Designing an antibody against an L7Ae-like ribosomal protein

The starting design is an antibody Fv of 223 residues, and it has no reliably predicted way of sitting on its target, a 50S ribosomal protein L7Ae-like protein from Bacillota. Every structure here is a prediction, and every verdict on binding is inferred from those structures rather than measured.

Target sequence: MLSKIDPNSRFVGFKQSKRAIENGDASCAYIAEDCEPQMRQYLETLCRNHNVKIEYLPTMKQLGTECGIEVDAAVAVIRQSH

Starting design: VH: EVQLQQSGPVLVKPGASVKISCKASGYTFTDEDIHWVRQSNGKSLEWIGRIYTGAGYTSYKHNFKDKASLTVDKSSSTAYMELHSLTSEDSAVYYCARSPGDYWGQGTTLTVSS VL: QAVVTQESALTTSPGETVTLTCRSSTGDADDGDLANWVQEKPDHLFTGLIAGAINRLPGVPARFSGSLIGDKAALTITGAQTEDEAIYFCALQDDAGSVFGGGTKLTVL

Predicted complex (target, then binder):
Amino acid sequence: MLSKIDPNSRFVGFKQSKRAIENGDASCAYIAEDCEPQMRQYLETLCRNHNVKIEYLPTMKQLGTECGIEVDAAVAVIRQSH
Amino acid sequence: EVQLQQSGPVLVKPGASVKISCKASGYTFTDEDIHWVRQSNGKSLEWIGRIYTGAGYTSYKHNFKDKASLTVDKSSSTAYMELHSLTSEDSAVYYCARSPGDYWGQGTTLTVSS
Amino acid sequence: QAVVTQESALTTSPGETVTLTCRSSTGDADDGDLANWVQEKPDHLFTGLIAGAINRLPGVPARFSGSLIGDKAALTITGAQTEDEAIYFCALQDDAGSVFGGGTKLTVL
Repeated sequence: MLSKIDPNSRFVGFKQSKRAIENGDASCAYIAEDCEPQMRQYLETLCRNHNVKIEYLPTMKQLGTECGIEVDAAVAVIRQSH
Repeated sequence: EVQLQQSGPVLVKPGASVKISCKASGYTFTDEDIHWVRQSNGKSLEWIGRIYTGAGYTSYKHNFKDKASLTVDKSSSTAYMELHSLTSEDSAVYYCARSPGDYWGQGTTLTVSS
Repeated sequence: QAVVTQESALTTSPGETVTLTCRSSTGDADDGDLANWVQEKPDHLFTGLIAGAINRLPGVPARFSGSLIGDKAALTITGAQTEDEAIYFCALQDDAGSVFGGGTKLTVL
């Protein structure tokens, strides 16, 4: 569950999550089902190409709330342990 | 063929509200988001918000959260934008567009005049 | 908020290759990853060309292509035609929504 993860062990938002996935720093991605379809497809392809597991949440509002922020978010990723 | 047909031009006084319609045809309405954009005098475009036509979830640009309300009627394949508390600064041409922006409505001219 | 900058005007000739650019005021190279390109022809006729920075939309002529160049999104018209004279807008998007550039007026002489 995203809400159970240490805030210091995750990246929130499209740009931070994209960078983490590209750099091999993400173990799992959480994607909101109601985000813009082009953004969702981009993230899904990126995760597939980098072997990052995907979990879905219904809404950007719920994803933001589970990350403890006051704004909507399309995606969050969990930091890869090294 | 995909079409987005918007309601006709509107002239209203300051303080009024208006509801603009966008009727979709040629595709499955609930499969694609509808975006709303305005073009003000001087050619600039402003993104207002979008609605996920299947579930009705909305997202708004921050400065439009109190100005615009987006809804859909699935049975008529029609998206609506209601604009509130209009001022002369809201005079513009308003467009609906299907995600990712491939098809646009013809525009609805809104004039707010005292 | 971020400002999206495009060339105000460009002039080309039929058969020439022309590239339009789109840059975020933040200077972040990642801002262009979900760039959309839209063509406006006379009487407010808007047509989508490119989505996701590189993906040509169905029905769009093959001479239109999208790319990322440094910190910019780019629209290239390879072999411009007289009917390509139009205003071209880019929009950059993130979690908060979209921001449009000011548009580039392309003249084909």

The prefixes H: and L: mark the antibody's heavy and light chains, and unprefixed residues belong to the target. Numbering runs sequentially along each chain. Each trial is compared with the baseline, the best design so far.

Is H:H35D+L:L34M favourable or unfavourable for predicted binding? Unfavourable. One swap puts an acid in heavy CDR1, and the other a more flexible hydrophobic side chain in light CDR1. Neither design docks convincingly, so the swaps' effects cannot be told apart.

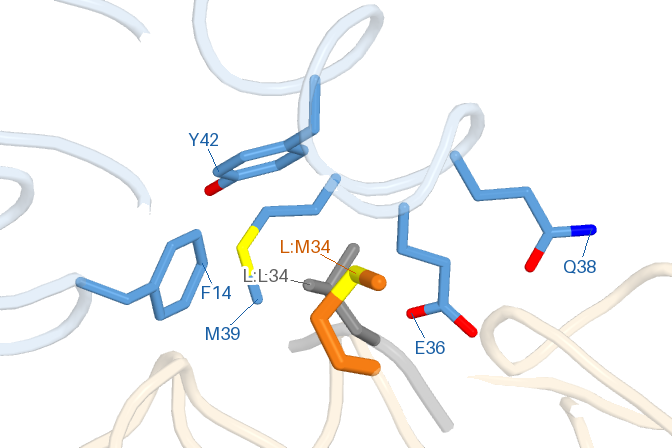
L:L34M near Phe14, Glu36, Gln38, Met39 and Tyr42, with the old side chain gray, the new one orange and target residues blue. In every panel, a dashed line is a polar contact in that particular model; the description keeps to bonds found in a majority of the models.

Is modelled binding worse or better with L:D30W+L:A51E? Worse. Light CDR1 trades an acid for a bulky aromatic ring, while the framework gains an acid. The placement remains uncertain, and no contact explains the decline.

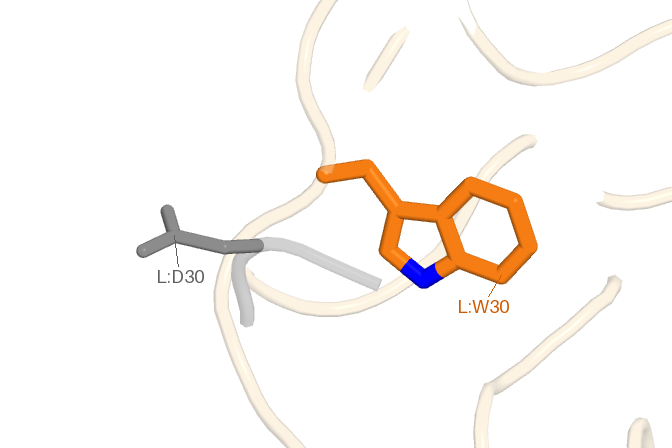
L:D30W, with the old binder laid onto the new pose and no target residue close enough to draw.

Is the H:Y57D variant predicted to be a poorer binder than the baseline? No, it is about equivalent. Replacing this heavy CDR2 ring with a short acid leaves the antibody unsettled, so H:Tyr57 stays.

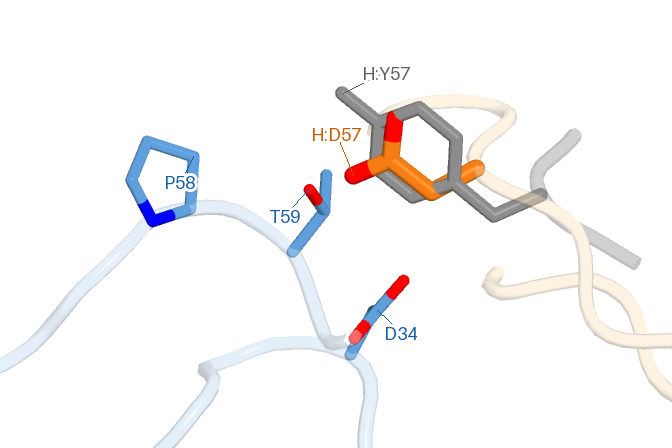
H:Y57D near Asp34, Pro58 and Thr59.

Is the antibody expected to bind better with H:S99G? No, worse. Glycine removes a hydroxyl from heavy CDR3 and may loosen the loop, but there is no dependable pose in which to check that.

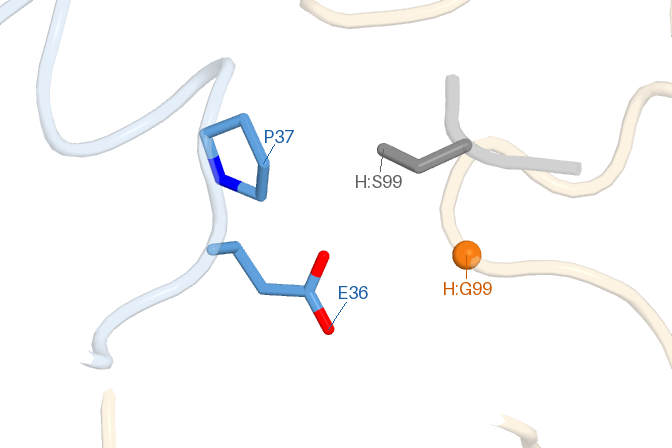
H:S99G near Glu36 and Pro37.

Is predicted binding gained or reduced with H:H35N+L:L34D? Reduced. Heavy CDR1 exchanges a ring for an amide, and light CDR1 a hydrophobic side chain for a charge. The docking is again unresolved, and neither swap can be blamed alone.

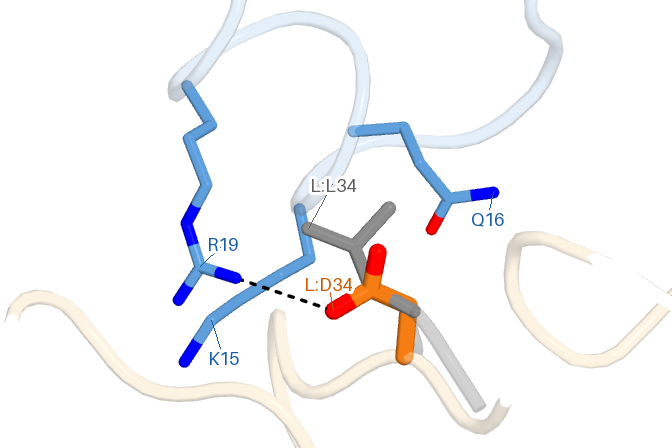
L:L34D near Lys15, Gln16 and Arg19, with the old binder laid onto the new pose.

What is the expected effect of H:R50V? It should diminish binding. A long, positively charged side chain in heavy CDR2 becomes short and nonpolar, though neither version offers trustworthy contacts to compare.

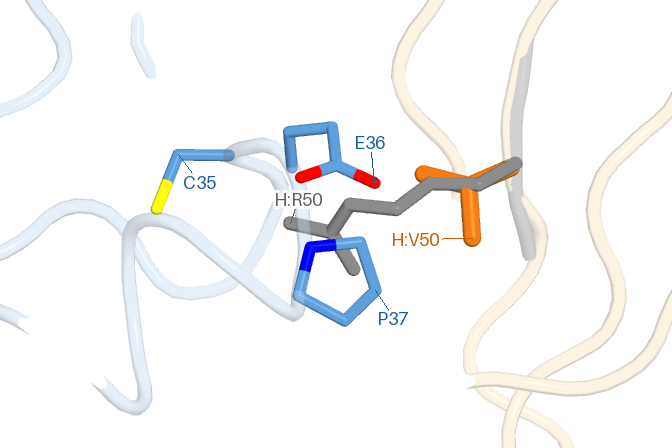
H:R50V near Cys35, Glu36 and Pro37, with the old binder laid onto the new pose.

Does L:D95L look favourable or unfavourable in the prediction? Unfavourable. Leucine is roughly the shape of this light CDR3 aspartate but lacks its hydrogen-bonding oxygens. The pose stays doubtful, and the starting design remains the baseline.

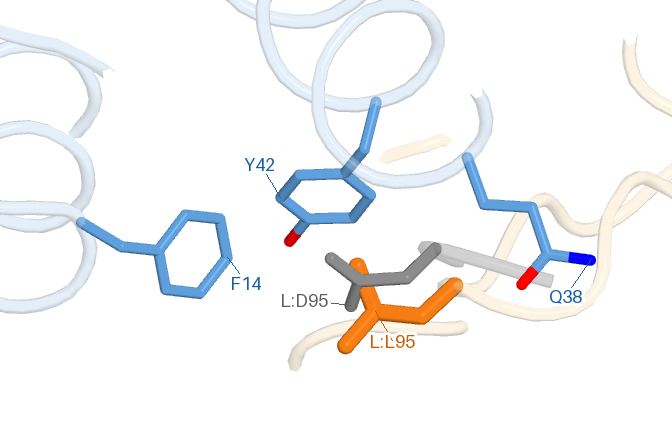
L:D95L near Phe14, Gln38 and Tyr42, with the old binder laid onto the new pose.

Is computed binding worse or better with H:Y52H? Far better, and this becomes the baseline. The antibody now settles into a defined position, yet H:His52 in heavy CDR2 makes no consistent contact with the target. Its own contacts therefore do not explain the gain. Perhaps the larger tyrosine obstructs this way of docking.

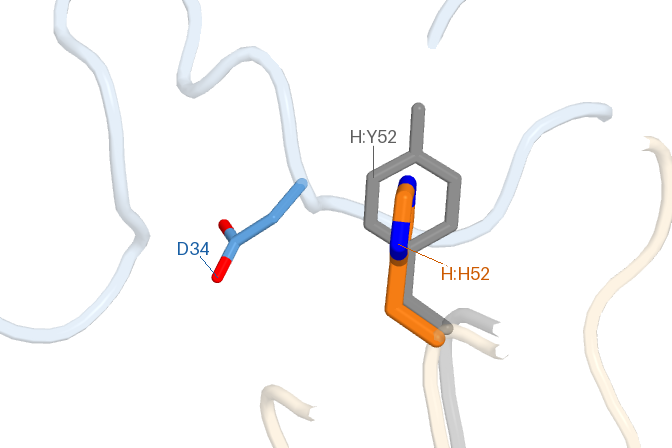
H:Y52H near Asp34.

Is the H:P100W variant a poorer binder in the model? Yes. H:Pro100 in heavy CDR3 only grazes Gln38, whereas tryptophan packs against Gln38 and Gln41, and H:Ser99 gains contact with Pro37. However, L:Asp28 loses Lys15 and L:Asp95 loses Ala73. The big ring may shift the antibody, buying local packing at the light chain's expense.

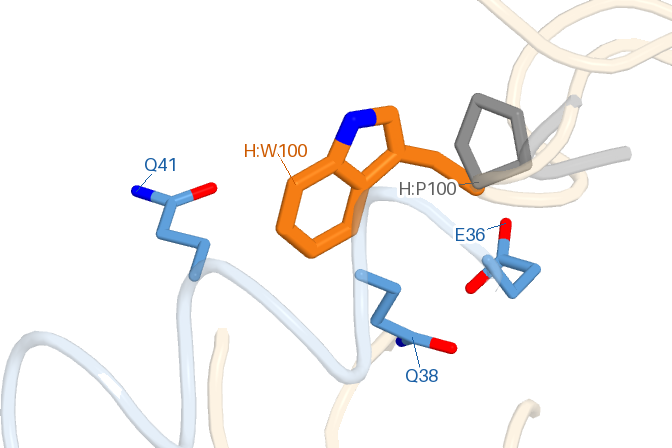
H:P100W near Glu36, Gln38 and Gln41.

Does the antibody bind better with L:D95G, as predicted? No, far worse. L:Asp95 rests against Gly13, Phe14 and Ala73 and hydrogen-bonds to the backbone of Phe14 and Ala74. With glycine, the whole pose becomes unreliable. The carboxylate probably anchors light CDR3 to the target's backbone, a job that neither glycine nor the earlier leucine can do.

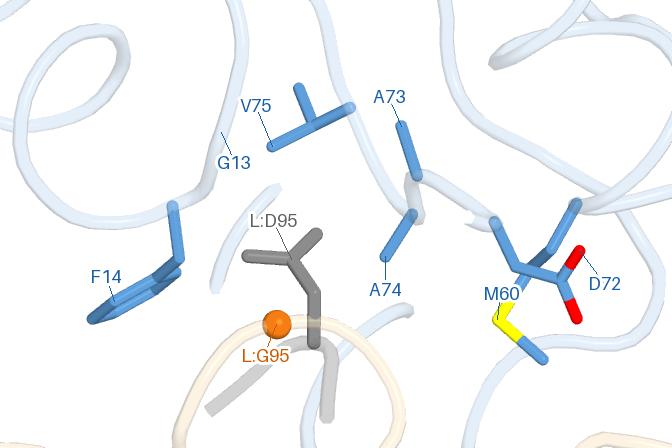
L:D95G near Gly13, Phe14, Ala73 and Ala74.

Is modelled binding gained or reduced with L:Q93L? Gained, and the swap joins the baseline. The light CDR3 glutamine only brushes Glu36, Gln38 and Met39, while leucine packs against Glu36 and Gln38, plausibly along their nonpolar stems. H:Tyr57 also moves from Thr59 to Met60 and Asp72, hydrogen-bonding to the latter. These gains apparently outweigh L:Asp28 losing Lys15 and L:Asp95 losing Ala73.

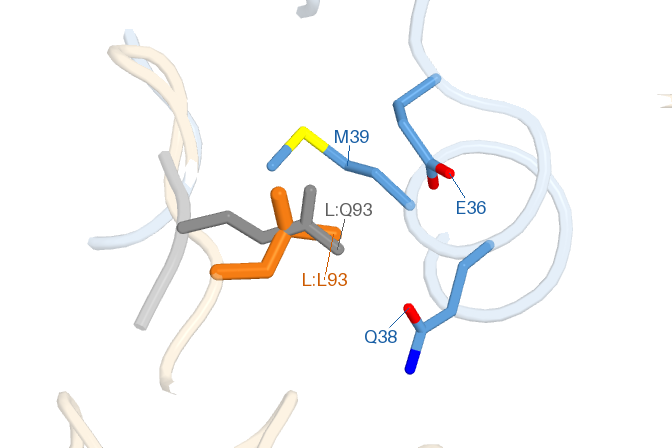
L:Q93L near Glu36, Gln38 and Met39.

What effect should we expect from L:A96N? Essentially none. Neither alanine nor asparagine at this light CDR3 position touches the target consistently, so the added amide has no evident partner. The baseline stands.

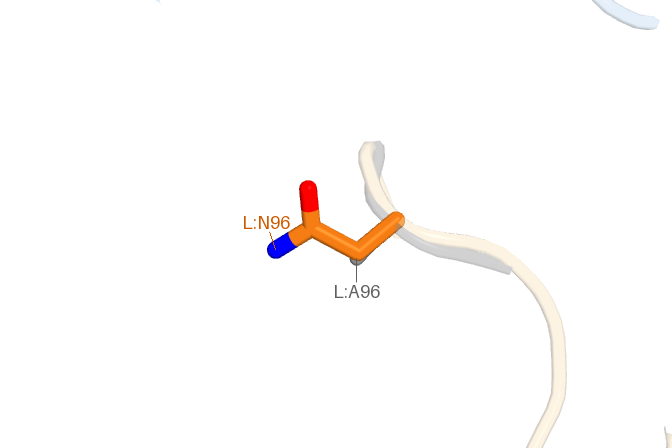
L:A96N, with no target residue close enough to draw.

Is H:R50S+L:N36D predicted to be favourable or unfavourable? Strongly unfavourable. In the baseline, H:Arg50 packs against Cys35 and Glu36, and L:Asn36 in light CDR1 hydrogen-bonds to Gln38. The variant has no dependable pose. Removing a positive charge and adding a negative one near an acidic loop could account for this, but the swaps' shares are unknown.

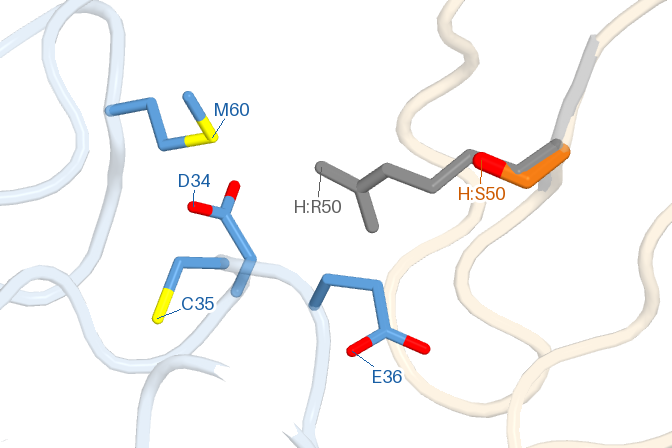
H:R50S near Asp34, Cys35, Glu36 and Met60, with the variant laid onto the earlier design's pose.

Is predicted binding worse or better with L:D33P? Worse. L:Asp33 in light CDR1 packs against Phe14, Lys18 and Tyr42 and forms a salt bridge with Lys18. Proline keeps the Lys18 and Tyr42 packing but gives up Phe14 and the bridge. Although L:Leu93 picks up Met39, H:Tyr57 loses Met60 and Asp72, so the cost may lie partly on the other chain.

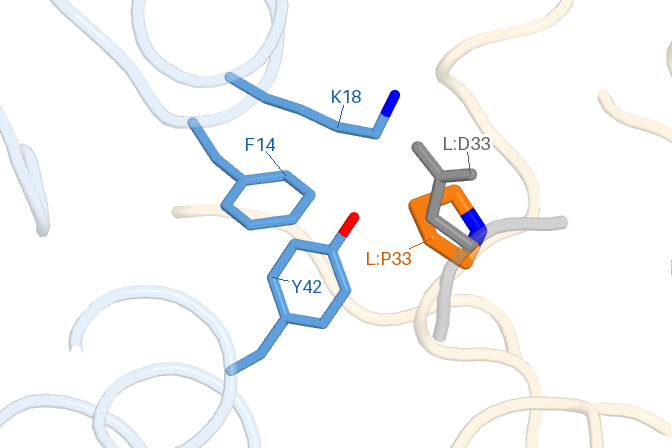
L:D33P near Phe14, Lys18 and Tyr42.

Is the H:R50K variant expected to be a poorer binder? Yes. Where arginine packs against Cys35 and Glu36, lysine forms a salt bridge with Glu36 and a hydrogen bond to the Asp34 backbone. L:Leu93 gains Met39 and L:Asp95 gains Ala73, but H:Asp33 loses Pro37, and H:Tyr57 exchanges Asp34 and Met60 for Thr59. Charge alone seems insufficient. Arginine's reach and flat end may seat the heavy chain better, which also fits the valine result.

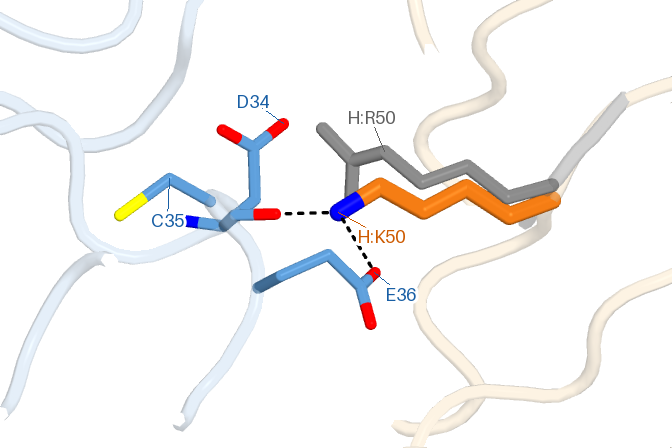
H:R50K near Asp34, Cys35 and Glu36, with the old binder laid onto the new pose.

Does the modelled antibody bind better with L:G32L+L:D33P? Yes, and both swaps are carried forward. L:Pro33 again packs against Lys18 and Tyr42 without the salt bridge, but this time H:Tyr57 keeps its contacts. Since proline alone does worse against the same baseline, L:Leu32 makes the difference in this pairing. Like the glycine it replaces, it has no lasting target contact, so it may act by shaping light CDR1. It is never tested alone.

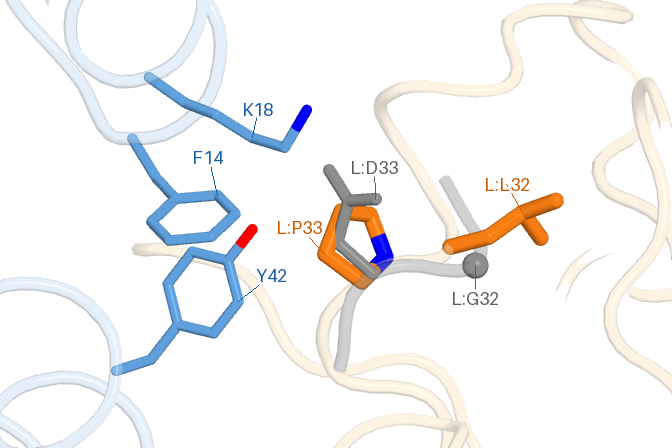
L:G32L+L:D33P near Phe14, Lys18 and Tyr42.

Is computed binding gained or reduced with H:H52N? Neither, it is about unchanged. H:His52 now packs against Asp34, and asparagine keeps that contact while adding a hydrogen bond to the Asp34 backbone. The extra bond brings no clear benefit, so histidine stays. Both residues are smaller than tyrosine, suggesting that size matters here.

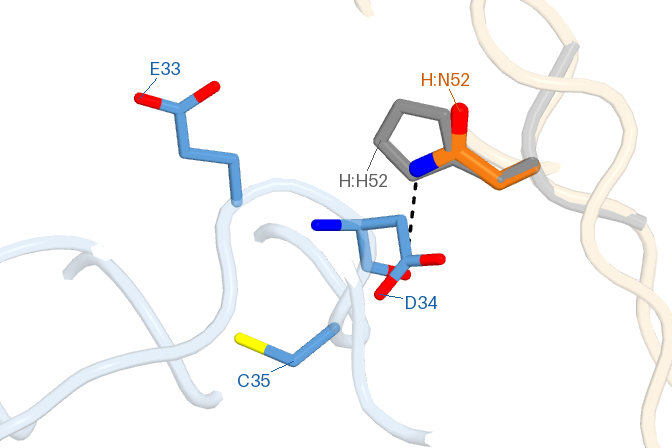
H:H52N near Glu33, Asp34 and Cys35.

The best design overall carries H:Y52H+L:G32L+L:D33P+L:Q93L. It is predicted to bind far better than the start, with a confidently modelled interface.

Final design: VH: EVQLQQSGPVLVKPGASVKISCKASGYTFTDEDIHWVRQSNGKSLEWIGRIHTGAGYTSYKHNFKDKASLTVDKSSSTAYMELHSLTSEDSAVYYCARSPGDYWGQGTTLTVSS VL: QAVVTQESALTTSPGETVTLTCRSSTGDADDLPLANWVQEKPDHLFTGLIAGAINRLPGVPARFSGSLIGDKAALTITGAQTEDEAIYFCALLDDAGSVFGGGTKLTVL

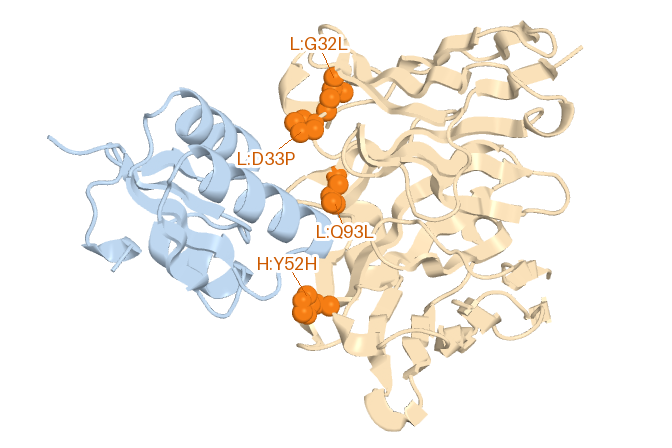
The whole final complex, with the target pale blue, the binder pale orange and the side chains that differ from the start as orange spheres.

What, then, does this target want from a binder? Along its acidic loop, the predictions favor hydrogen-bonding partners and a positive charge. H:His35 and H:Ser99 hydrogen-bond to Glu36, while H:Arg50 packs against it and bonds to the Asp34 backbone. Position H:52 suits a compact polar residue, histidine or asparagine. H:Tyr57 lies across Asp34, Met60 and Asp72 and hydrogen-bonds to Asp72.

Around Gln38 and Tyr42, the predictions favor modest hydrophobic side chains. L:Leu93 and H:Pro100 pack against Gln38, L:Leu34 covers Phe14, Gln38, Met39 and Tyr42, and L:Pro33 meets Lys18 and Tyr42. L:Asn36 supplies a hydrogen bond to Gln38.

Elsewhere they favor acids. L:Asp95 grips the backbone of Phe14 and Ala74, and L:Asp28, L:Asp30 and L:Asp31 form salt bridges along the basic helix bearing Lys15, Lys18 and Arg19, though none of these light CDR1 acids is tested singly. Like charges remain close between H:Asp33 and Glu36 and between L:Asp30 and Glu22.

The predictions argue against tyrosine at H:52, tryptophan at H:100, replacing H:Arg50 or L:Asp95, and using L:Pro33 without L:Leu32. A new local contact is worth having only if the rest of the interface holds up.